Q: The target is AclJ, from Actinomycetes.

Target sequence: MSPMMYLPDEEDPDTIYVFASKAGAPTNPDWYYNLVTAGEAEIERGTEQYAVTVGEVTGEERDLLFAEQARRYPGFADYAEKTAGIRTIPVLALRRR

Starting antibody Fv, numbered sequentially along each chain: VH: EVKLLESGPGLVAPSESLSITCTISGFSLARTSMSWIRQPPGKGLEWLGVILGDGDTDFNSLFKSRLSITRDNSKSQVFLEMDSLQTDDTAMYYCAKHFGSALIQYWGQGTSVTVSS VL: EIVMTQSPKFMSTSIGDRVNITCKATQNVNNYLTWYQQKPGQSPQALIFLASKRYTGVPARFTGSGSGTDFTLTINNVKSEDLADYFCLQENQYPLTFGSGTKLEIK

A: Every structure and every effect on binding described here comes from computation, not from measurement.

Q: The first candidate is heavy Gly100Asn, in CDR-H3, where the glycine backbone hydrogen-bonds to target Glu10. What happens?

A: Predicted affinity falls, so the starting design remains the working design. The asparagine rests against target Glu68, but the bond to Glu10 is gone. Fresh contacts from heavy Arg31 to target Pro13 and heavy Phe99 to target Glu61 apparently do not compensate.

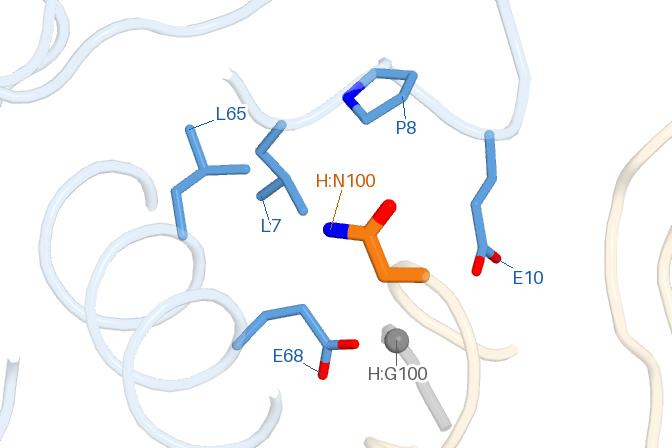
Heavy Gly100Asn near target Glu10, Leu65 and Glu68, with the old side chain gray, the new one orange and target residues blue. The close-ups each come from a single predicted structure, whose polar contacts are dashed; the text follows the consensus of the predictions, so the two can differ.

Q: What about heavy Arg31Pro with light Tyr32Ile? The CDR-H1 arginine hydrogen-bonds to the backbone of target Asp9, while the CDR-L1 tyrosine lies against target Ala67 and Arg71 and bonds to the Ala67 backbone.

A: The pair has lower predicted affinity. Proline touches target Glu10 and Glu11, and isoleucine makes no lasting contact. Both original hydrogen bonds disappear, so either mutation could be responsible.

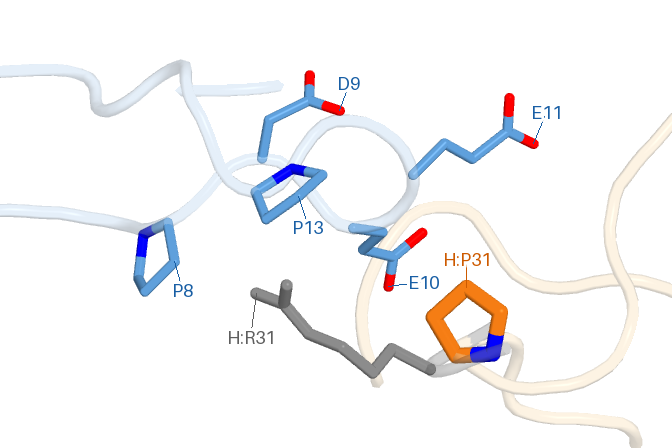
Heavy Arg31Pro beside target Asp9, Glu10 and Glu11.

Q: And heavy Gly100Asp, again at the glycine that bonds to target Glu10?

A: Predicted affinity falls sharply, and no reliable bound arrangement emerges. A plausible cause is repulsion, since this puts a carboxylate near target Glu10 and Glu68.

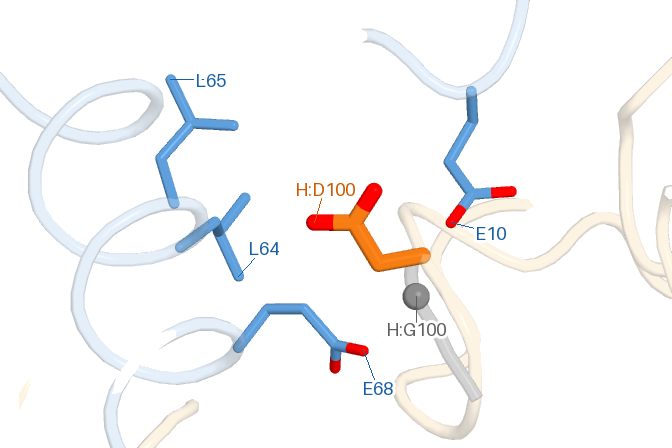
Heavy Gly100Asp with target Glu10, Leu65 and Glu68.

Q: Light Thr56, in CDR-L2, hydrogen-bonds to target Glu60 through both backbone and side chain. How does light Thr56Ile fare?

A: Predicted affinity is about the same, and threonine stays. Isoleucine keeps the backbone bond and leans on Glu60, which may offset the missing hydroxyl.

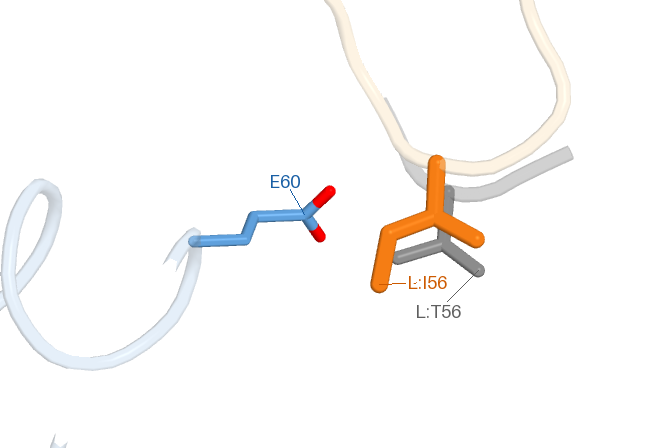
Light Thr56Ile next to target Glu60.

Q: Next is heavy Thr32Val with light Glu91Val. The CDR-H1 threonine only grazes target Glu11, and the backbone of the CDR-L3 glutamate bonds to target Arg71.

A: Predicted affinity rises, and both mutations enter the working design. Heavy Val32 sits against target Glu10 and Glu11, while light Val91 has no consistent contact. Heavy Ala30 now touches Glu11, heavy Arg31 forms a backbone-to-backbone bond with Glu10, and heavy Ser101 gains a bond to target Glu68. A closer CDR-H1 fit could help, as could removing a negative charge near an acidic surface, but the two mutations cannot be separated.

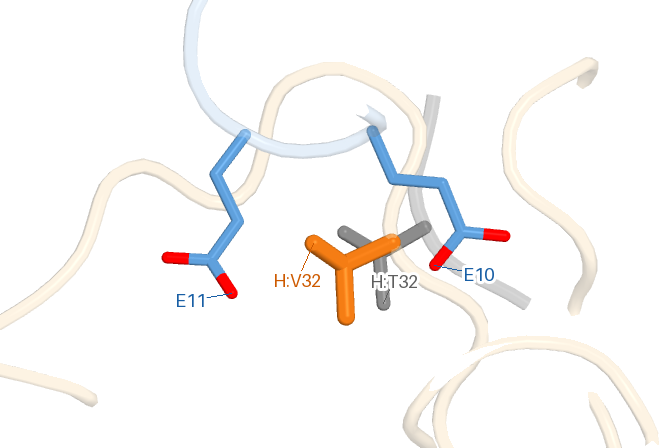
Heavy Thr32Val with target Glu10 and Glu11.

Q: What comes of heavy Phe27Trp plus light Tyr32His? In the working design, the CDR-H1 phenylalanine contacts target Glu11, and the tyrosine brushes target Ala67 and Arg71.

A: Predicted affinity is far lower. The complex cannot be placed with confidence, so there are no contacts to show which ring substitution is at fault.

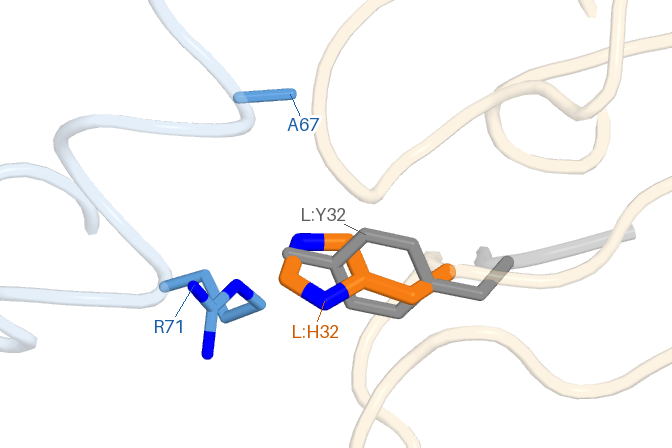
Light Tyr32His near target Ala67 and Arg71.

Q: Consider heavy Phe27Leu with heavy Phe99Leu. The first ring touches target Glu11, and the second, in CDR-H3, covers target Leu64 and Leu65.

A: There is a large fall in predicted affinity. Heavy Leu27 hardly reaches Glu11, and heavy Leu99 keeps Leu64 but loses Leu65. The smaller side chains probably leave space unfilled, though each one's share is unknown.

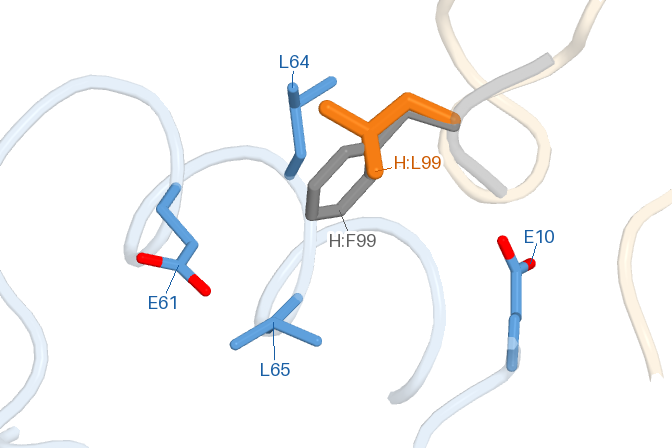
Heavy Phe99Leu with target Leu64 and Leu65.

Q: Heavy Ala102, in CDR-H3, just skims target Leu64. What does heavy Ala102Val do?

A: Predicted affinity is higher, and the valine is carried forward. It meets target Ala67, so its extra methyl groups likely bury more of the nonpolar helix face. Nearby, heavy Ser101 now bonds to target Arg71 through its backbone instead of its side chain, and light Asn92 gains a backbone bond to that arginine.

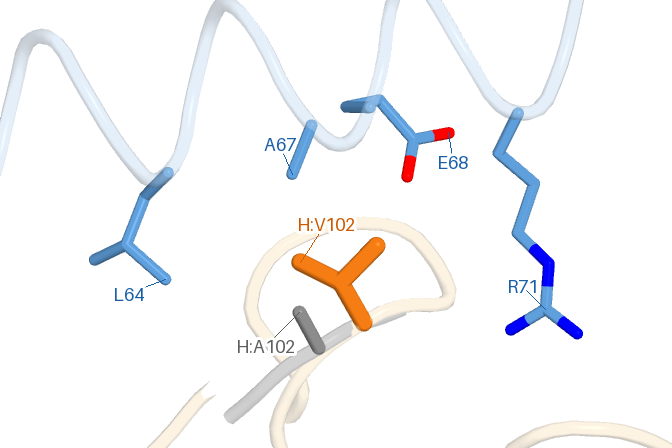
Heavy Ala102Val among target Leu64, Ala67, Glu68 and Arg71.

Q: How about heavy Gly100Tyr, where the glycine still offers its backbone bond to target Glu10?

A: Predicted affinity rises, so tyrosine joins the working design. It keeps that bond, fits against target Leu7, Glu10, Leu65 and Glu68, and hydrogen-bonds to the backbone of target Pro8. Several neighbouring contacts shift too. Unlike asparagine or aspartate, a broad, uncharged ring with a polar tip seems able to bridge the target's loop and helix.

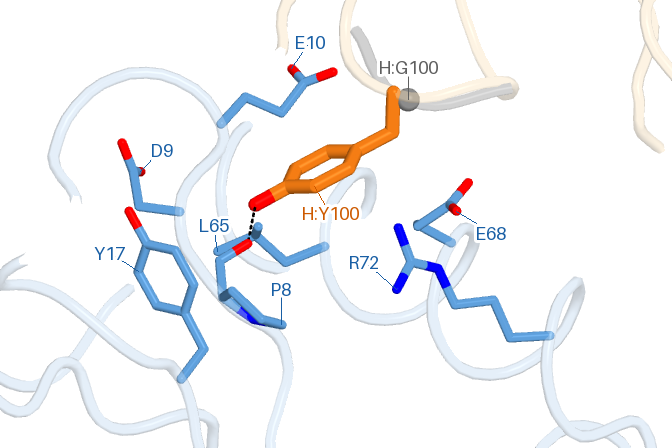
Heavy Gly100Tyr amid target Pro8, Glu10, Leu65 and Glu68.

Q: Heavy Ser33, in CDR-H1, has only a glancing contact with target Glu10. What follows from heavy Ser33Asn?

A: Predicted affinity holds level, and serine remains. Asparagine is just as marginal a partner for Glu10, and the small gains and losses elsewhere appear to cancel.

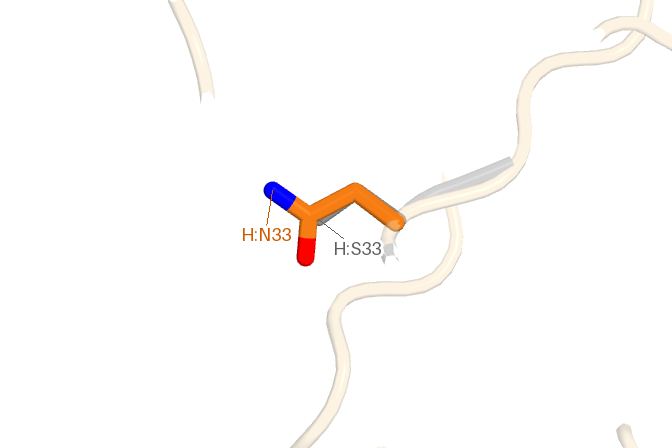
Heavy Ser33Asn, with no target residue close enough to be drawn.

Q: Another candidate pairs heavy Leu29Asp with heavy Tyr100Ile. The CDR-H1 leucine scarcely meets target Glu10, while the tyrosine spans loop and helix, bonding to target Pro8 and Glu10.

A: Predicted affinity falls steeply. Isoleucine still touches target Glu10, Leu65 and Glu68, but loses Leu7 and both hydrogen bonds. Aspartate only skirts target Glu11 and Pro13, and heavy Ala30 and Arg31 lose contacts with that loop. The missing ring, the added charge near acidic residues, or both may explain it.

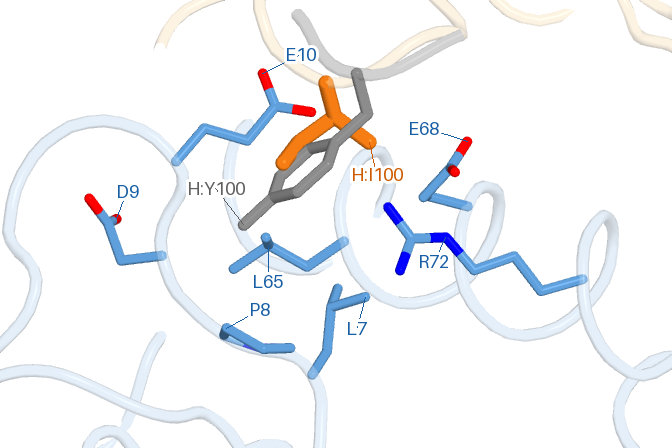
Heavy Tyr100Ile with target Leu7, Pro8, Glu10, Leu65 and Glu68.

Q: What about heavy Ser28Asn, at a CDR-H1 serine that now lightly touches target Glu11?

A: Predicted affinity is essentially unchanged, so the mutation is not kept. Asparagine adds a hydrogen bond to the Glu11 backbone, but at the interface's edge this may merely replace a bond to water.

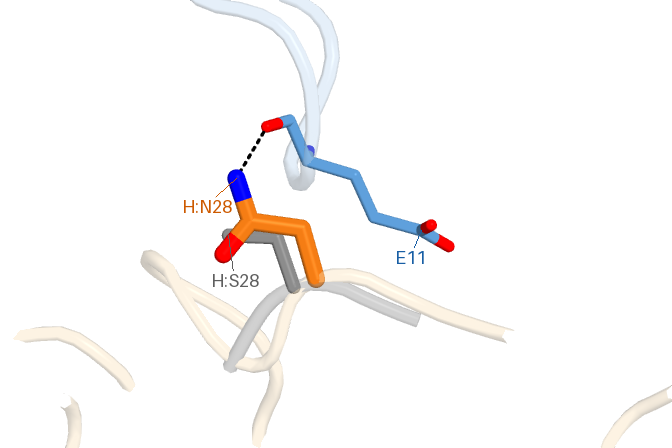
Heavy Ser28Asn beside target Glu11.

Q: And heavy Ala30Asn, where the CDR-H1 alanine rests on target Glu11?

A: Again predicted affinity shows no real change, and alanine stays. Asparagine contacts target Glu10 and Glu11 and bonds to both backbones, while heavy Ser101 loses its bond to target Arg71. These may balance out.

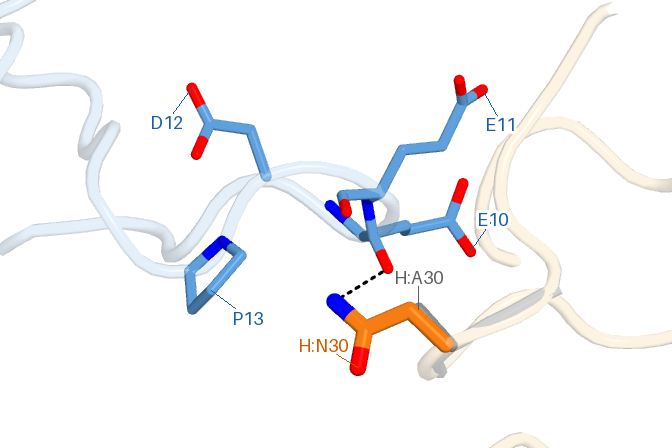
Heavy Ala30Asn along target Glu10, Glu11, Asp12 and Pro13.

Q: Heavy Tyr100Lys replaces the ring lying among target Leu7, Glu10, Leu65 and Glu68. What is the result?

A: Predicted affinity is much lower. Lysine preserves the bonds to target Pro8 and Glu10, but no longer packs against Glu10 or Leu65, and its charge sits close to target Arg72. Heavy Ala30 and Arg31 also lose contacts. Despite the nearby glutamates, the site appears to prefer the ring's bulk to a positive charge.

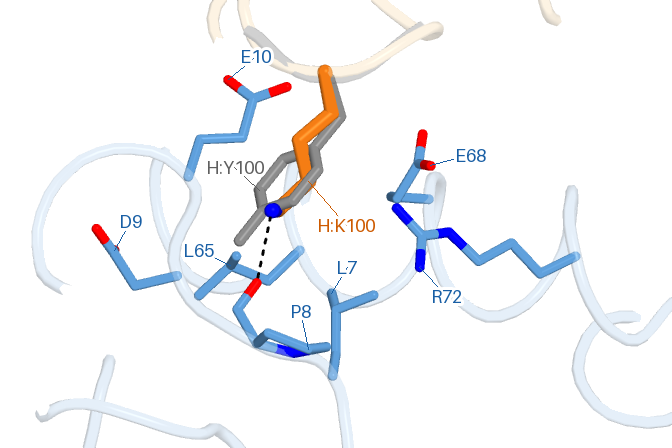
Heavy Tyr100Lys near target Pro8, Glu10, Glu68 and Arg72.

Q: Light Tyr32 now lies against target Ala67 and Arg71 and bonds to both backbones. How does light Tyr32Ser do?

A: Predicted affinity falls. Serine makes no stable contact, heavy Ser101 loses its bond to Arg71, and light Leu50 comes away from target Asp63. So small a residue may leave its neighbours unsupported.

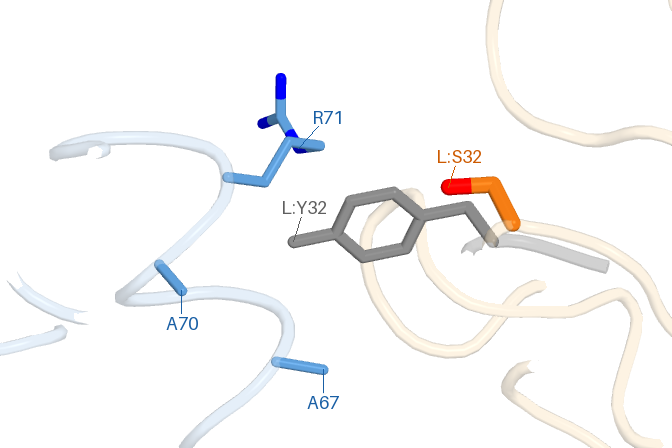
Light Tyr32Ser opposite target Ala67, Ala70 and Arg71.

Q: What if light Tyr32Ile alone replaces that same partner of target Ala67 and Arg71?

A: Predicted affinity stays about even, and tyrosine is retained. Like serine, isoleucine makes no lasting target contact, so direct contacts do not explain the difference. Its bulk may support the surrounding loops. This also casts suspicion on heavy Arg31Pro in the earlier pair, although the working design has changed since.

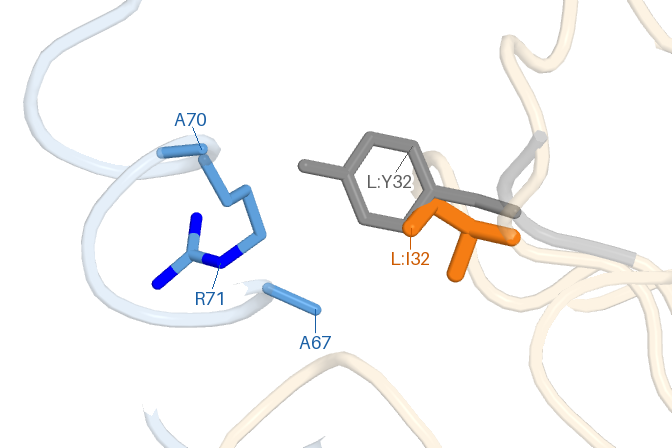
Light Tyr32Ile opposite target Ala67, Ala70 and Arg71.

Q: Heavy Leu103, in CDR-H3, presses on target Leu64. What does heavy Leu103Ile change?

A: Little changes in predicted affinity, and leucine stays. Isoleucine also meets Leu64, suggesting that either hydrophobic shape serves.

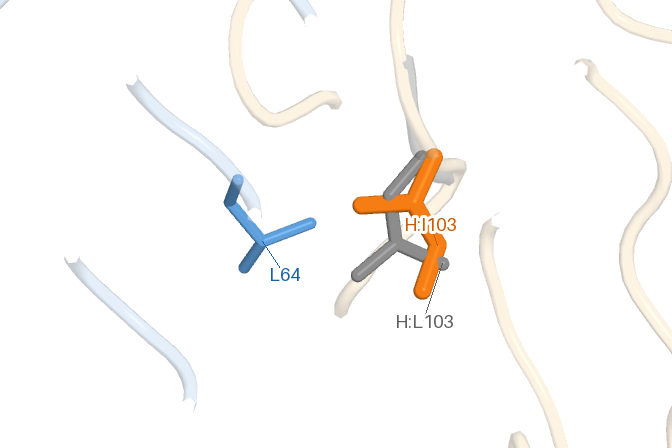
Heavy Leu103Ile against target Leu64.

Q: What about heavy Tyr100Lys with light Tyr32Glu? The heavy tyrosine bridges the target's loop and helix, and the light one holds target Ala67 and Arg71.

A: Predicted affinity falls a long way, with no dependable model of the complex. The lysine alone causes a large predicted loss, so the glutamate's own effect is unclear, beyond failing to rescue it.

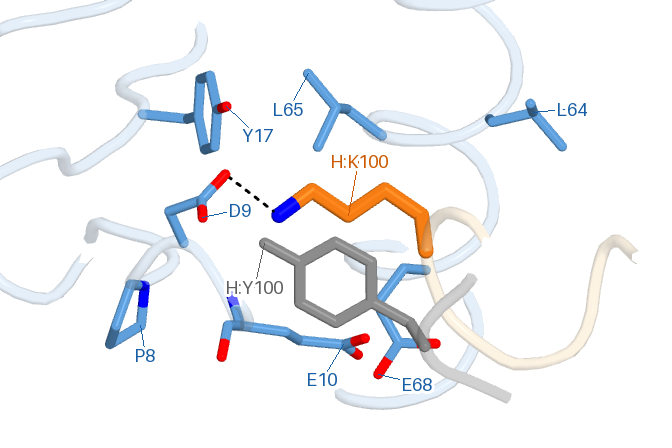
Heavy Tyr100Lys with target Pro8, Glu10, Leu65 and Glu68.

Q: Which design comes out best overall?

A: It is the working design with heavy Thr32Val, Gly100Tyr and Ala102Val and light Glu91Val. Its predicted affinity is far higher than the starting design's, and its interface is modelled with confidence.

Final sequence: VH: EVKLLESGPGLVAPSESLSITCTISGFSLARVSMSWIRQPPGKGLEWLGVILGDGDTDFNSLFKSRLSITRDNSKSQVFLEMDSLQTDDTAMYYCAKHFYSVLIQYWGQGTSVTVSS VL: EIVMTQSPKFMSTSIGDRVNITCKATQNVNNYLTWYQQKPGQSPQALIFLASKRYTGVPARFTGSGSGTDFTLTINNVKSEDLADYFCLQVNQYPLTFGSGTKLEIK

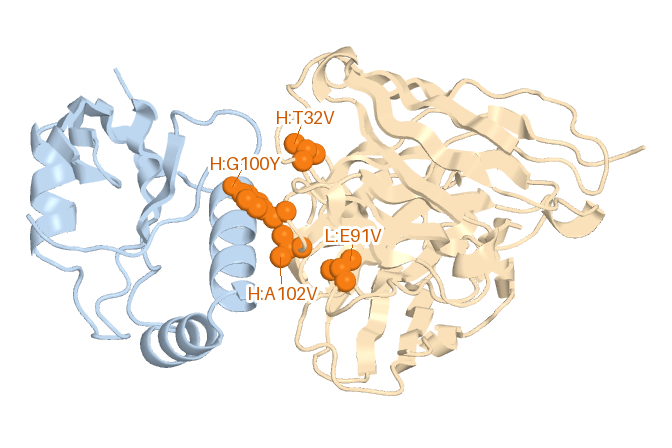
The whole final complex, with the target pale blue, the binder pale orange and side chains that differ from the start as orange spheres.

Q: What does this target want from a binder?

A: The predictions favor a CDR-H3 that fills the space between the target's Leu7 to Glu11 loop and its Glu60 to Arg72 helix. Tyrosine suits heavy 100, combining broad packing with hydrogen bonds to the loop. Heavy Phe99, Val102 and leucine or isoleucine at heavy 103 cover the nonpolar patch of target Leu64, Leu65 and Ala67, while heavy Ser101 bonds to target Glu68 and Arg71.

Around that core, heavy Ala30, Arg31 and Val32 hold target Glu10 and Glu11. Salt bridges join heavy Lys97 to target Glu11 and light Lys53 to target Asp63, and light Phe49, Leu50, Tyr55 and Thr56 line the helix. Light 32 appears to need bulk, with tyrosine or isoleucine both acceptable.

The predictions argue against asparagine or either charge at heavy 100, serine at light 32, and shrinking heavy Phe27 and Phe99 together. Extra hydrogen bonds at the edge of CDR-H1 bring no predicted gain.